# An antibody Fv against an FCP1 homology domain protein

The surface we are looking at belongs to an FCP1 homology domain-containing protein from Desulfomicrobium baculatum. Our antibody's heavy chain covers a charged helix and nearby loops, while its light chain lies over an aromatic patch.

The target: MIDRMDVIALDLEGTLISDAESQRPRPGLRKFLVACKKMAGRVVMFTAVKEDRFRAVARSLVNRRYVPPWFENMEYISWSGFKKDLRFIPRANPELAVLVDDYPDFVLSEQVHRWIKVESFQSPYSCYDTELSRVLKILEQMNE

The starting antibody: VH: EVKLVESEGGLVQPGSSMKFSCTASGFIFADYEMAWVRQVPGKGLEWVANISGISSKPDYLDSLKSRFIISRDNAKNILYLQMSSLKSEDTATYYCARQFSTSGFAYWGQGTTLTVSS VL: DIVMTQSQKFMSTSVGDRVSVTCKASQNIVKFLAWYQQKPGQSPKALIYSATKRFSGVPDRFTGSGSGTDFTLTINNVQSEDLAYFCQQDNLQSSTFGGGTKLEIK

Predicted complex (target, then binder):
């Protein structure tokens, strides 16, 4: 059985951080990103936040030591329309890609088996939030 | 304070060319996608083009992309719209706008009017 | 192309009233919808993004609701000025605007 993943596609707002304006890191963010990078050949940004804004937010998060230095320069997925179709990821097999996202309406119905749902990170923000740890365990199980 | 100031408008004949500029201040210009939106009398608002920040990658309304060129100078904080082969239907108020982090335009200039009349 | 329809071109109201401005998308746009206010002779002012979230500095008397194809801007405590309200969709590559709704204050 081949159930590994070549690509981990990460949402930004509500998944890794609060939103692009407030930029609150979710508890465990740095550890989660380090672990994802060890697990998959590619870790990519798949967000509705425009690339230039993502780069600026990422630069701020790196400077504040909430994320690894590579986060600022990670691959950003260019996409359009209203669904985060894994086929937007260049040179990737959608059946070997995983989407980590808090917003179900972005997920194509035929790709739900490749989606890891995250509870949205929103106000009031809890320092006891453990969603990234839960997601990491799921990713580890998929990667065996 | 975010400010967007368009260059002076004008009256031109059909077939002419015109270039608008928009001077930006109060934010890191290169960090933001910028856009031109026009308002045609009696027809409301119409998106013309946008351009990404550092990469300066443009996208256009399909009907305009053969005649209009959006560009930016990130060192001078200036957004441009070069318009050629102008037609009477290009008569409008043109707004410089800053894209929000996801969708929508958080900040708008005061607008500049182009009149294309024979 | 995605068409944004604001079926009510004009709405009569009075200062202090609660009004709802509607916008319908020709296809599912999820939450990629913004609302703008425009006074005569002025540029648009941003009110709502992502269907329900207020831009910084926008009073809480403006509330956005809806998702998919049907969206509403609710305006509480209407002020004494004639104003137009526009919706906009943005699919991360291009955008289209609704035709607008003008409030006429009695």
């Amino acid at each position: 059985m081949i159930d590994r993943m070549d690509v981990i596609a990460l949402d930004l707002e509500g998944t890794l951080i609060s939103d692009a304006e407030s930029q609150r890191p979710r508890p465990g963010l740095r550890k989660f990103l380090v672990a994802c990078k060890k697990m998959a050949g590619r870790v990519v940004m798949f967000t509705a936040v425009k690339e230039d804004r993502f780069r600026a937010v990422a630069r701020s998060l790196v400077n504040r030591r909430y994320v690894p230095p590579w986060f600022e320069n990670m691959e950003y997925i260019s996409w359009s329309g209203f669904k985060k179709d894994l086929r937007f990821i260049p040179r990737a097999n959608p059946e070997l890609a995983v989407l980590v996202d808090d917003y179900p309406d972005f997920v194509l119905s035929e790709q739900v088996h490749r989606w890891i749902k995250v509870e949205s990170f929103q106000s009031p923000y809890s320092c006891y939030d453990t969603e990234l740890s839960r997601v990491l365990k799921i990713l580890e199980q998929m990667n065996e | 304070e975010v400010k967007l100031v368009e260059s002076e408008g004008g009256l031109v004949q059909p077939g002419s060319s015109m270039k608008f500029s928009c001077t930006a201040s109060g934010f890191i210009f290169a960090d933001y996608e910028m856009a031109w939106v026009r308002q045609v009398p009696g027809k409301g608002l119409e998106w013309v083009a946008n351009i990404s920040g550092i990469s300066s990658k443009p996208d256009y309304l399909d009907s305009l992309k053969s005649r209009f060129i959006i560009s930016r100078d990130n060192a001078k904080n200036i957004l441009y719209l070069q318009m050629s082969s102008l037609k009477s239907e290009d008569t409008a108020t043109y707004y410089c706008a800053r894209q929000f982090s996801t969708s929508g335009f958080a900040y708008w200039g005061q607008g500049t009017t182009l009149t294309v009349s024979s | 192309d995605i068409v944004m329809t604001q079926s009510q071109k004009f709405m009569s109201t009075s200062v202090g009233d609660r009004v709802s401005v509607t916008c319908k998308a020709s296809q599912n746009i999820v939450k990629f919808l913004a609302w703008y206010q425009q006074k005569p002779g002025q540029s648009p002012k941003a009110l709502i993004y992502s269907a329900t979230k207020r831009f910084s500095g926008v009073p809480d008397r403006f509330t956005g609701s809806g998702s998919g194809t049907d969206f509403t801007l609710t305006i509480n405590n209407v002020q004494s000025e004639d104003l137009a309200y526009f919706c906009q969709q943005d699919n991360l590559q291009s955008s289209t605007f609704g035709g607008g709704t003008k409030l006429e204050i009695k």

Numbering runs sequentially along each chain. The structures are predicted, and every effect comes from comparing modelled interfaces, with nothing measured. Each design is judged against the parent, the best design so far.

Design 1. Heavy-chain G53R with light-chain Q89R is predicted to impair binding severely. In the parent, the Gly53 backbone hydrogen-bonds to target Asp52, and Gln89 grazes target Phe82. The variant cannot be placed reliably. Arginine may be too bulky at either site, but we cannot separate the two.

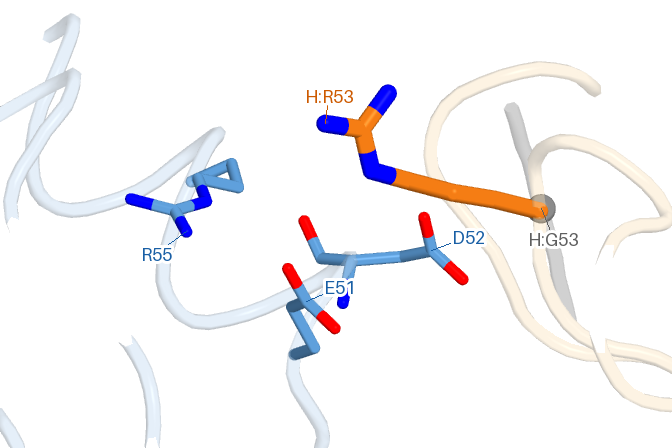
Heavy-chain G53R, laid onto the parent's pose near Glu51, Asp52 and Arg55, with the old side chain gray, the new one orange and target residues blue. Only one of the repeated predictions is pictured each time, with dashes for its possible hydrogen bonds; a bond that most other predictions lack is treated as absent in the text.

Design 2. With heavy-chain Y32A, the modelled interaction gets far weaker. Tyr32 lies against target Arg53, and without it no dependable pose emerges. An aromatic face suits arginine's flat, charged tip, and alanine presumably offers too little surface.

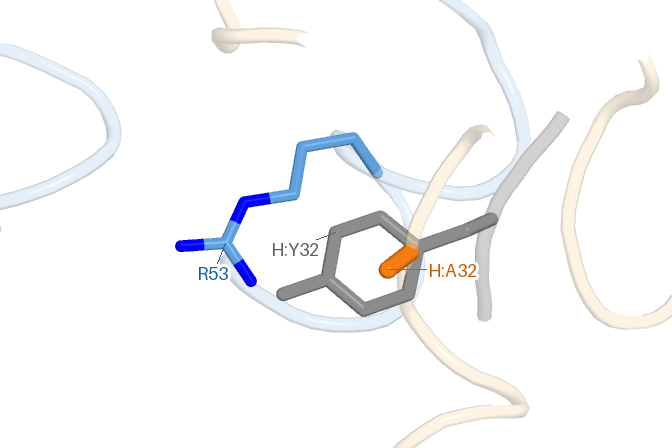
Heavy-chain Y32A beside target Arg53.

Design 3. Heavy-chain S52T plus light-chain L92F scores about level with the parent, which stays. Threonine, like serine, only brushes target Asp52. Phe92 trades leucine's packing on target Trp79 for packing on Ala48 and a backbone hydrogen bond to Lys50. Elsewhere, the heavy chain gains polar contacts with target Glu13, Glu21 and Asp52 but loses some with Lys50 and Arg53, so the changes may cancel.

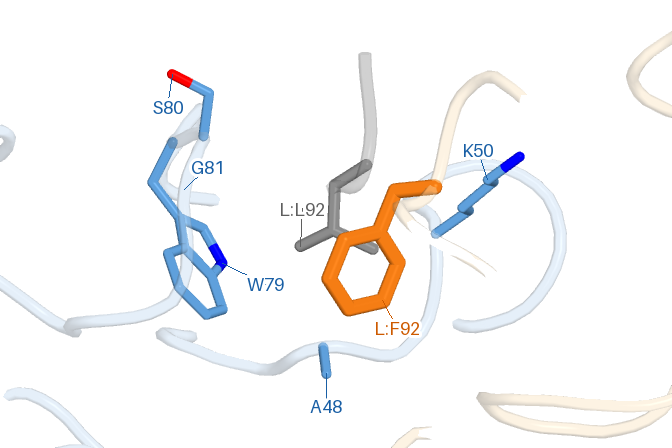
Light-chain L92F among target Ala48, Lys50 and Trp79.

Design 4. Heavy-chain D31K and S101N, with light-chain D90E, make binding much less likely, by the model. The parent's Asp31 forms a salt bridge with target Arg59, Ser101 contacts target Lys50 and Arg53, and Asp90 skims Lys50. The variant has no trustworthy pose. The charge reversal is a suspect, although it is not isolated here.

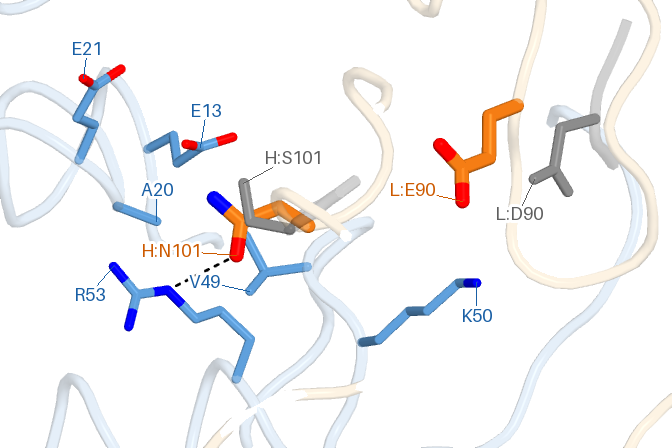
Heavy-chain S101N and light-chain D90E near target Glu21, Lys50 and Arg53.

Design 5. Heavy-chain Y32N, with light-chain V30I and F32L, scores far below the parent. Val30 and Phe32 normally cover the target's aromatic patch, including Phe82, and the variant's placement is uncertain. Losing the tyrosine against target Arg53 could be enough, judging by design 2, so this tells us little about the light-chain mutations.

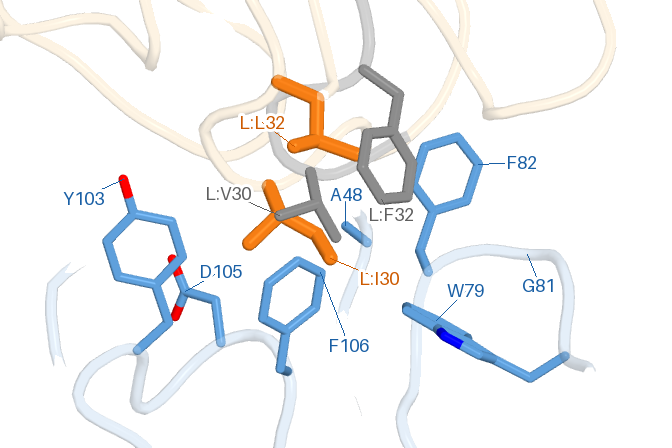
Light-chain V30I and F32L by target Phe82, Tyr103 and Phe106.

Design 6. Light-chain A51I is predicted to improve binding, and this becomes the parent. Alanine has no consistent target contact, while the longer isoleucine just reaches target Tyr103, perhaps adding a little hydrophobic cover. The heavy-chain contacts also rearrange, but as they do in design 3, which gains nothing. The contacts therefore explain this result only partly.

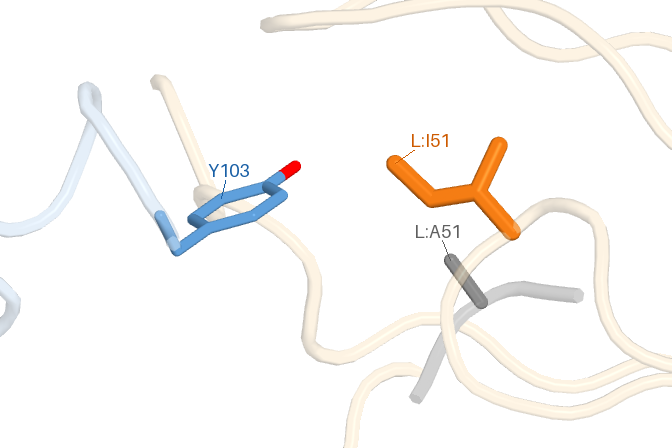
Light-chain A51I next to target Tyr103.

Design 7. Heavy-chain A30L, S55T and S56G are together expected to enhance affinity greatly, and all are carried forward. Leu30 now grazes target Asp52. Thr55 gives up serine's hydrogen bonds to Asp52 and brushes target Glu51, while Gly56 loses a faint contact. The pose shifts: heavy-chain Ile54 packs against Glu51 and Asp52, and heavy-chain Glu33 exchanges its salt bridge with target Lys50 for a backbone hydrogen bond to Asp52. This reseating may explain the gain, but no single mutation can claim it.

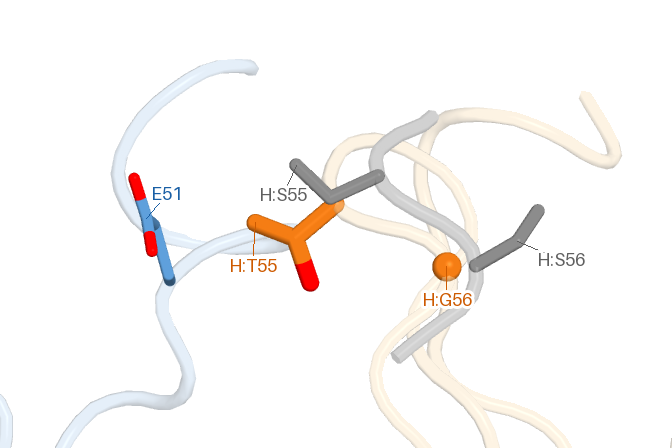
Heavy-chain S55T and S56G near target Glu51, with the old binder laid onto the new pose.

Design 8. Heavy-chain Q99E leaves predicted binding essentially unchanged, and we keep glutamine. Glutamate retains the packing on target Lys50 and adds a salt bridge, while heavy-chain Thr102 loses contact with target Ala48. A new charge pair may only repay the cost of shedding water.

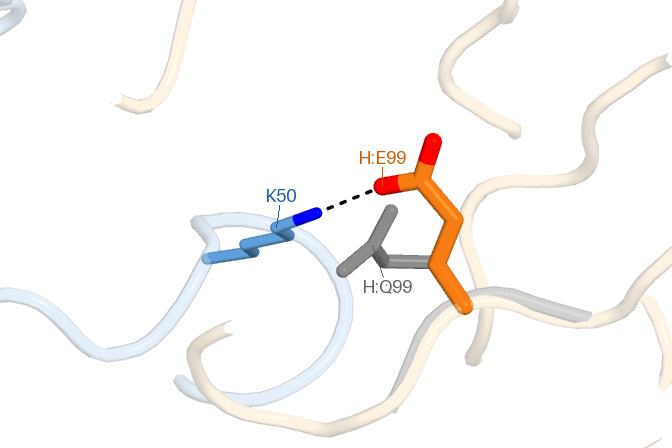
Heavy-chain Q99E beside target Lys50.

Design 9. Light-chain I29L makes the modelled interaction much weaker. Isoleucine packs against target Phe82, whereas leucine has no lasting target contact. Heavy-chain contacts change too, with Glu33 regaining its salt bridge and Ile54 leaving target Glu51. These side chains are isomers, so where the chain branches apparently matters.

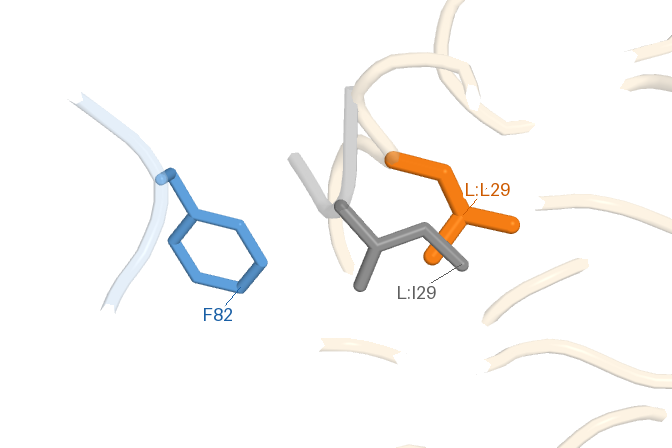
Light-chain I29L beside target Phe82.

Design 10. Heavy-chain D31T and F100Y, with light-chain I29V, are expected to reduce affinity sharply. They remove the charge facing target Arg59, add a hydroxyl to the ring against target Glu21, and shorten the side chain on target Phe82. With no reliable pose, we cannot divide the blame.

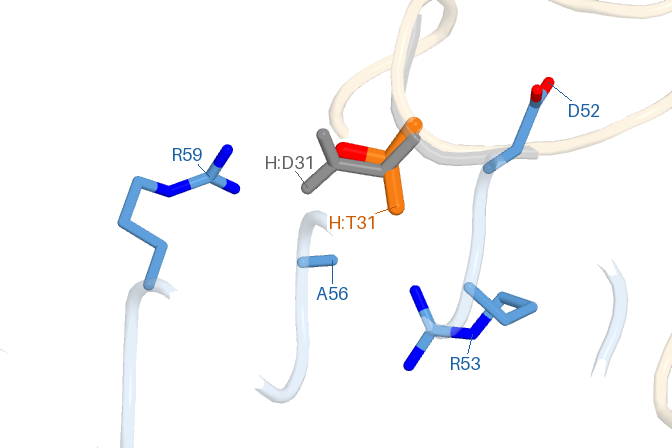
Heavy-chain D31T, laid onto the parent's pose near target Arg53, Ala56 and Arg59.

Design 11. Heavy-chain D31K, now alone, scores far below the parent. Aspartate rests on target Ala56 and pairs with Arg59, while the lysine variant finds no convincing pose. Repulsion from target Arg53 and Arg59 is the likely reason, and could also account for design 4.

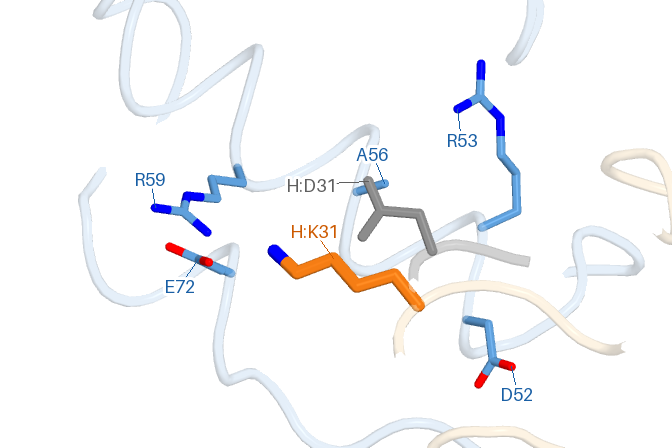
Heavy-chain D31K near target Arg53, Ala56 and Arg59.

Design 12. Heavy-chain D31E with light-chain F32L strengthens the modelled interaction, giving us a new parent. The longer glutamate keeps the contacts with target Ala56 and Arg59 and adds a salt bridge to Arg53. Leu32 holds on to target Ala48 but releases Phe82 and Phe106, while light-chain Leu92 picks up target Ser80. Glutamate's reach is an appealing explanation, though neither mutation is tested alone.

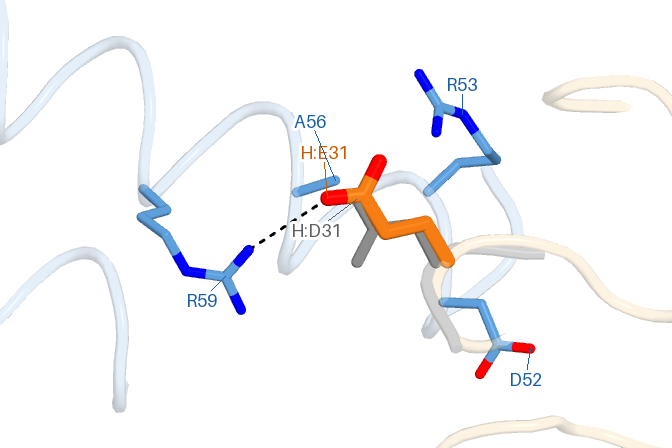
Heavy-chain D31E facing target Arg53, Ala56 and Arg59.

Design 13. Heavy-chain S101D, with light-chain N28K and I29Y, is predicted to impair binding. Asp101 gains a salt bridge to target Arg53, but loses serine's hydrogen bond to Glu21 and puts negative charge near both Glu13 and Glu21. Lys28, like asparagine, only skims target Phe82. Tyr29 packs on target Phe82 and Lys83, while neighbouring Val30 loses target Tyr103, Asp105 and Phe106. Repulsion and lost packing may both contribute.

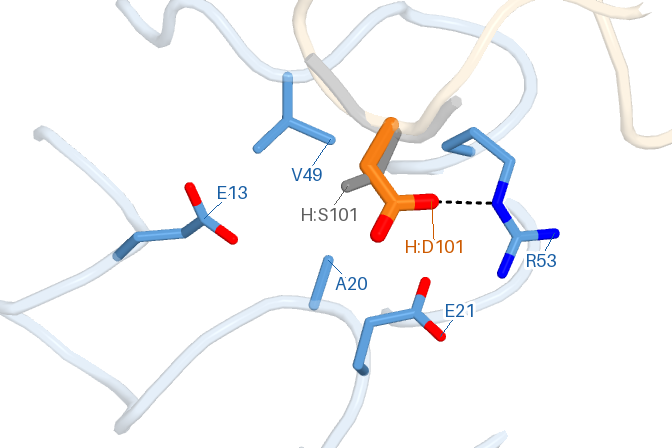
Heavy-chain S101D among target Glu13, Glu21 and Arg53.

Design 14. With heavy-chain E31A, the antibody is far less likely to bind, by the model. The salt bridges to target Arg53 and Arg59 disappear, as does heavy-chain Tyr32's hydrogen bond to Arg53. Alanine introduces no repulsion, so the acid itself appears to be valuable.

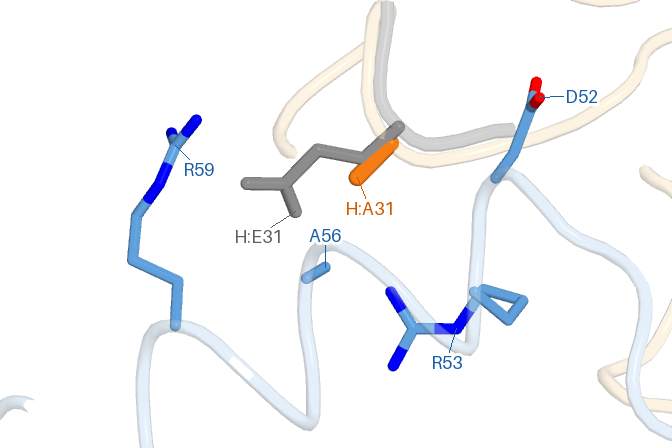
Heavy-chain E31A near target Arg53, Ala56 and Arg59.

Design 15. Heavy-chain L30Y plus light-chain L92Y scores below the parent. Tyr30 makes only glancing contacts, much like leucine. Tyr92 keeps leucine's packing, reaches target Lys50 and hydrogen-bonds to the backbone of target Ala48. However, light-chain Leu32 loses Ala48, and heavy-chain Ile54 loses its backbone hydrogen bond to target Asp52. Those losses may outweigh the additions.

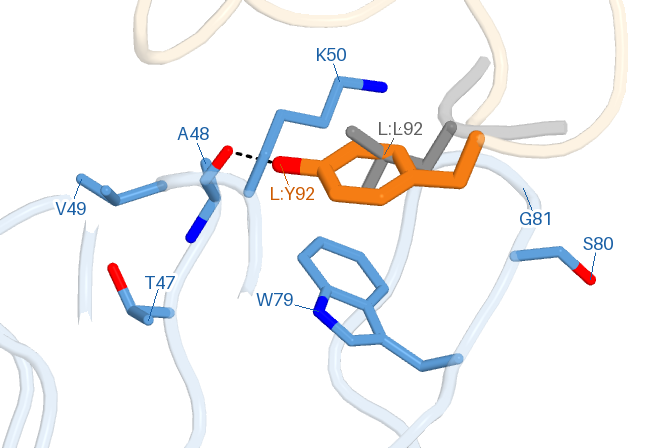
Light-chain L92Y among target Ala48, Lys50, Trp79 and Ser80.

The best overall is design 12, which scores far above the start and has a confidently predicted interface. It carries heavy-chain A30L, D31E, S55T and S56G, and light-chain F32L and A51I.

Its sequence: VH: EVKLVESEGGLVQPGSSMKFSCTASGFIFLEYEMAWVRQVPGKGLEWVANISGITGKPDYLDSLKSRFIISRDNAKNILYLQMSSLKSEDTATYYCARQFSTSGFAYWGQGTTLTVSS VL: DIVMTQSQKFMSTSVGDRVSVTCKASQNIVKLLAWYQQKPGQSPKALIYSITKRFSGVPDRFTGSGSGTDFTLTINNVQSEDLAYFCQQDNLQSSTFGGGTKLEIK

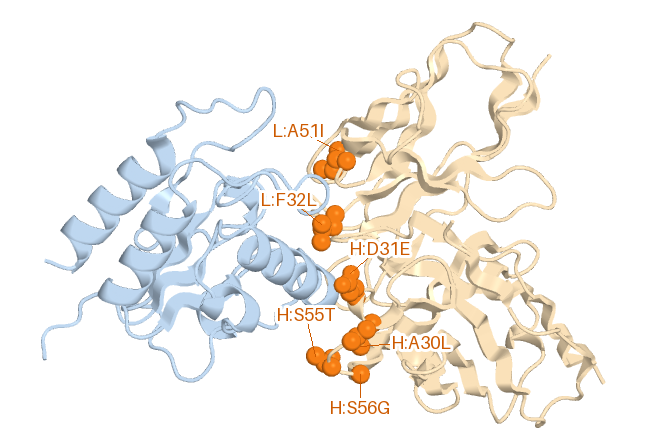
The final complex, with the target pale blue, the binder pale orange and side chains that differ from the start as orange spheres.

So what does this target want? Against its Arg53 and Arg59, the predictions favor an acid at heavy-chain 31, glutamate in the best design, with tyrosine at 32. Around target Asp52, they favor backbone hydrogen bonds from heavy-chain Glu33, Gly53 and Ile54, with Leu30, Thr55 and Gly56 supported only as a set. Near target Glu13 and Glu21, they lean toward a small, neutral serine at heavy-chain 101.

On the aromatic patch, they favor aliphatic light-chain side chains: Ile29 on target Phe82, Val30 across Phe82, Tyr103 and Phe106, and Ile51 near Tyr103. Larger rings at light-chain 92, beside target Trp79, show no advantage in the combinations tried. Above all, the predictions argue against lysine or alanine at heavy-chain 31, losing the ring at heavy-chain 32, and leucine at light-chain 29.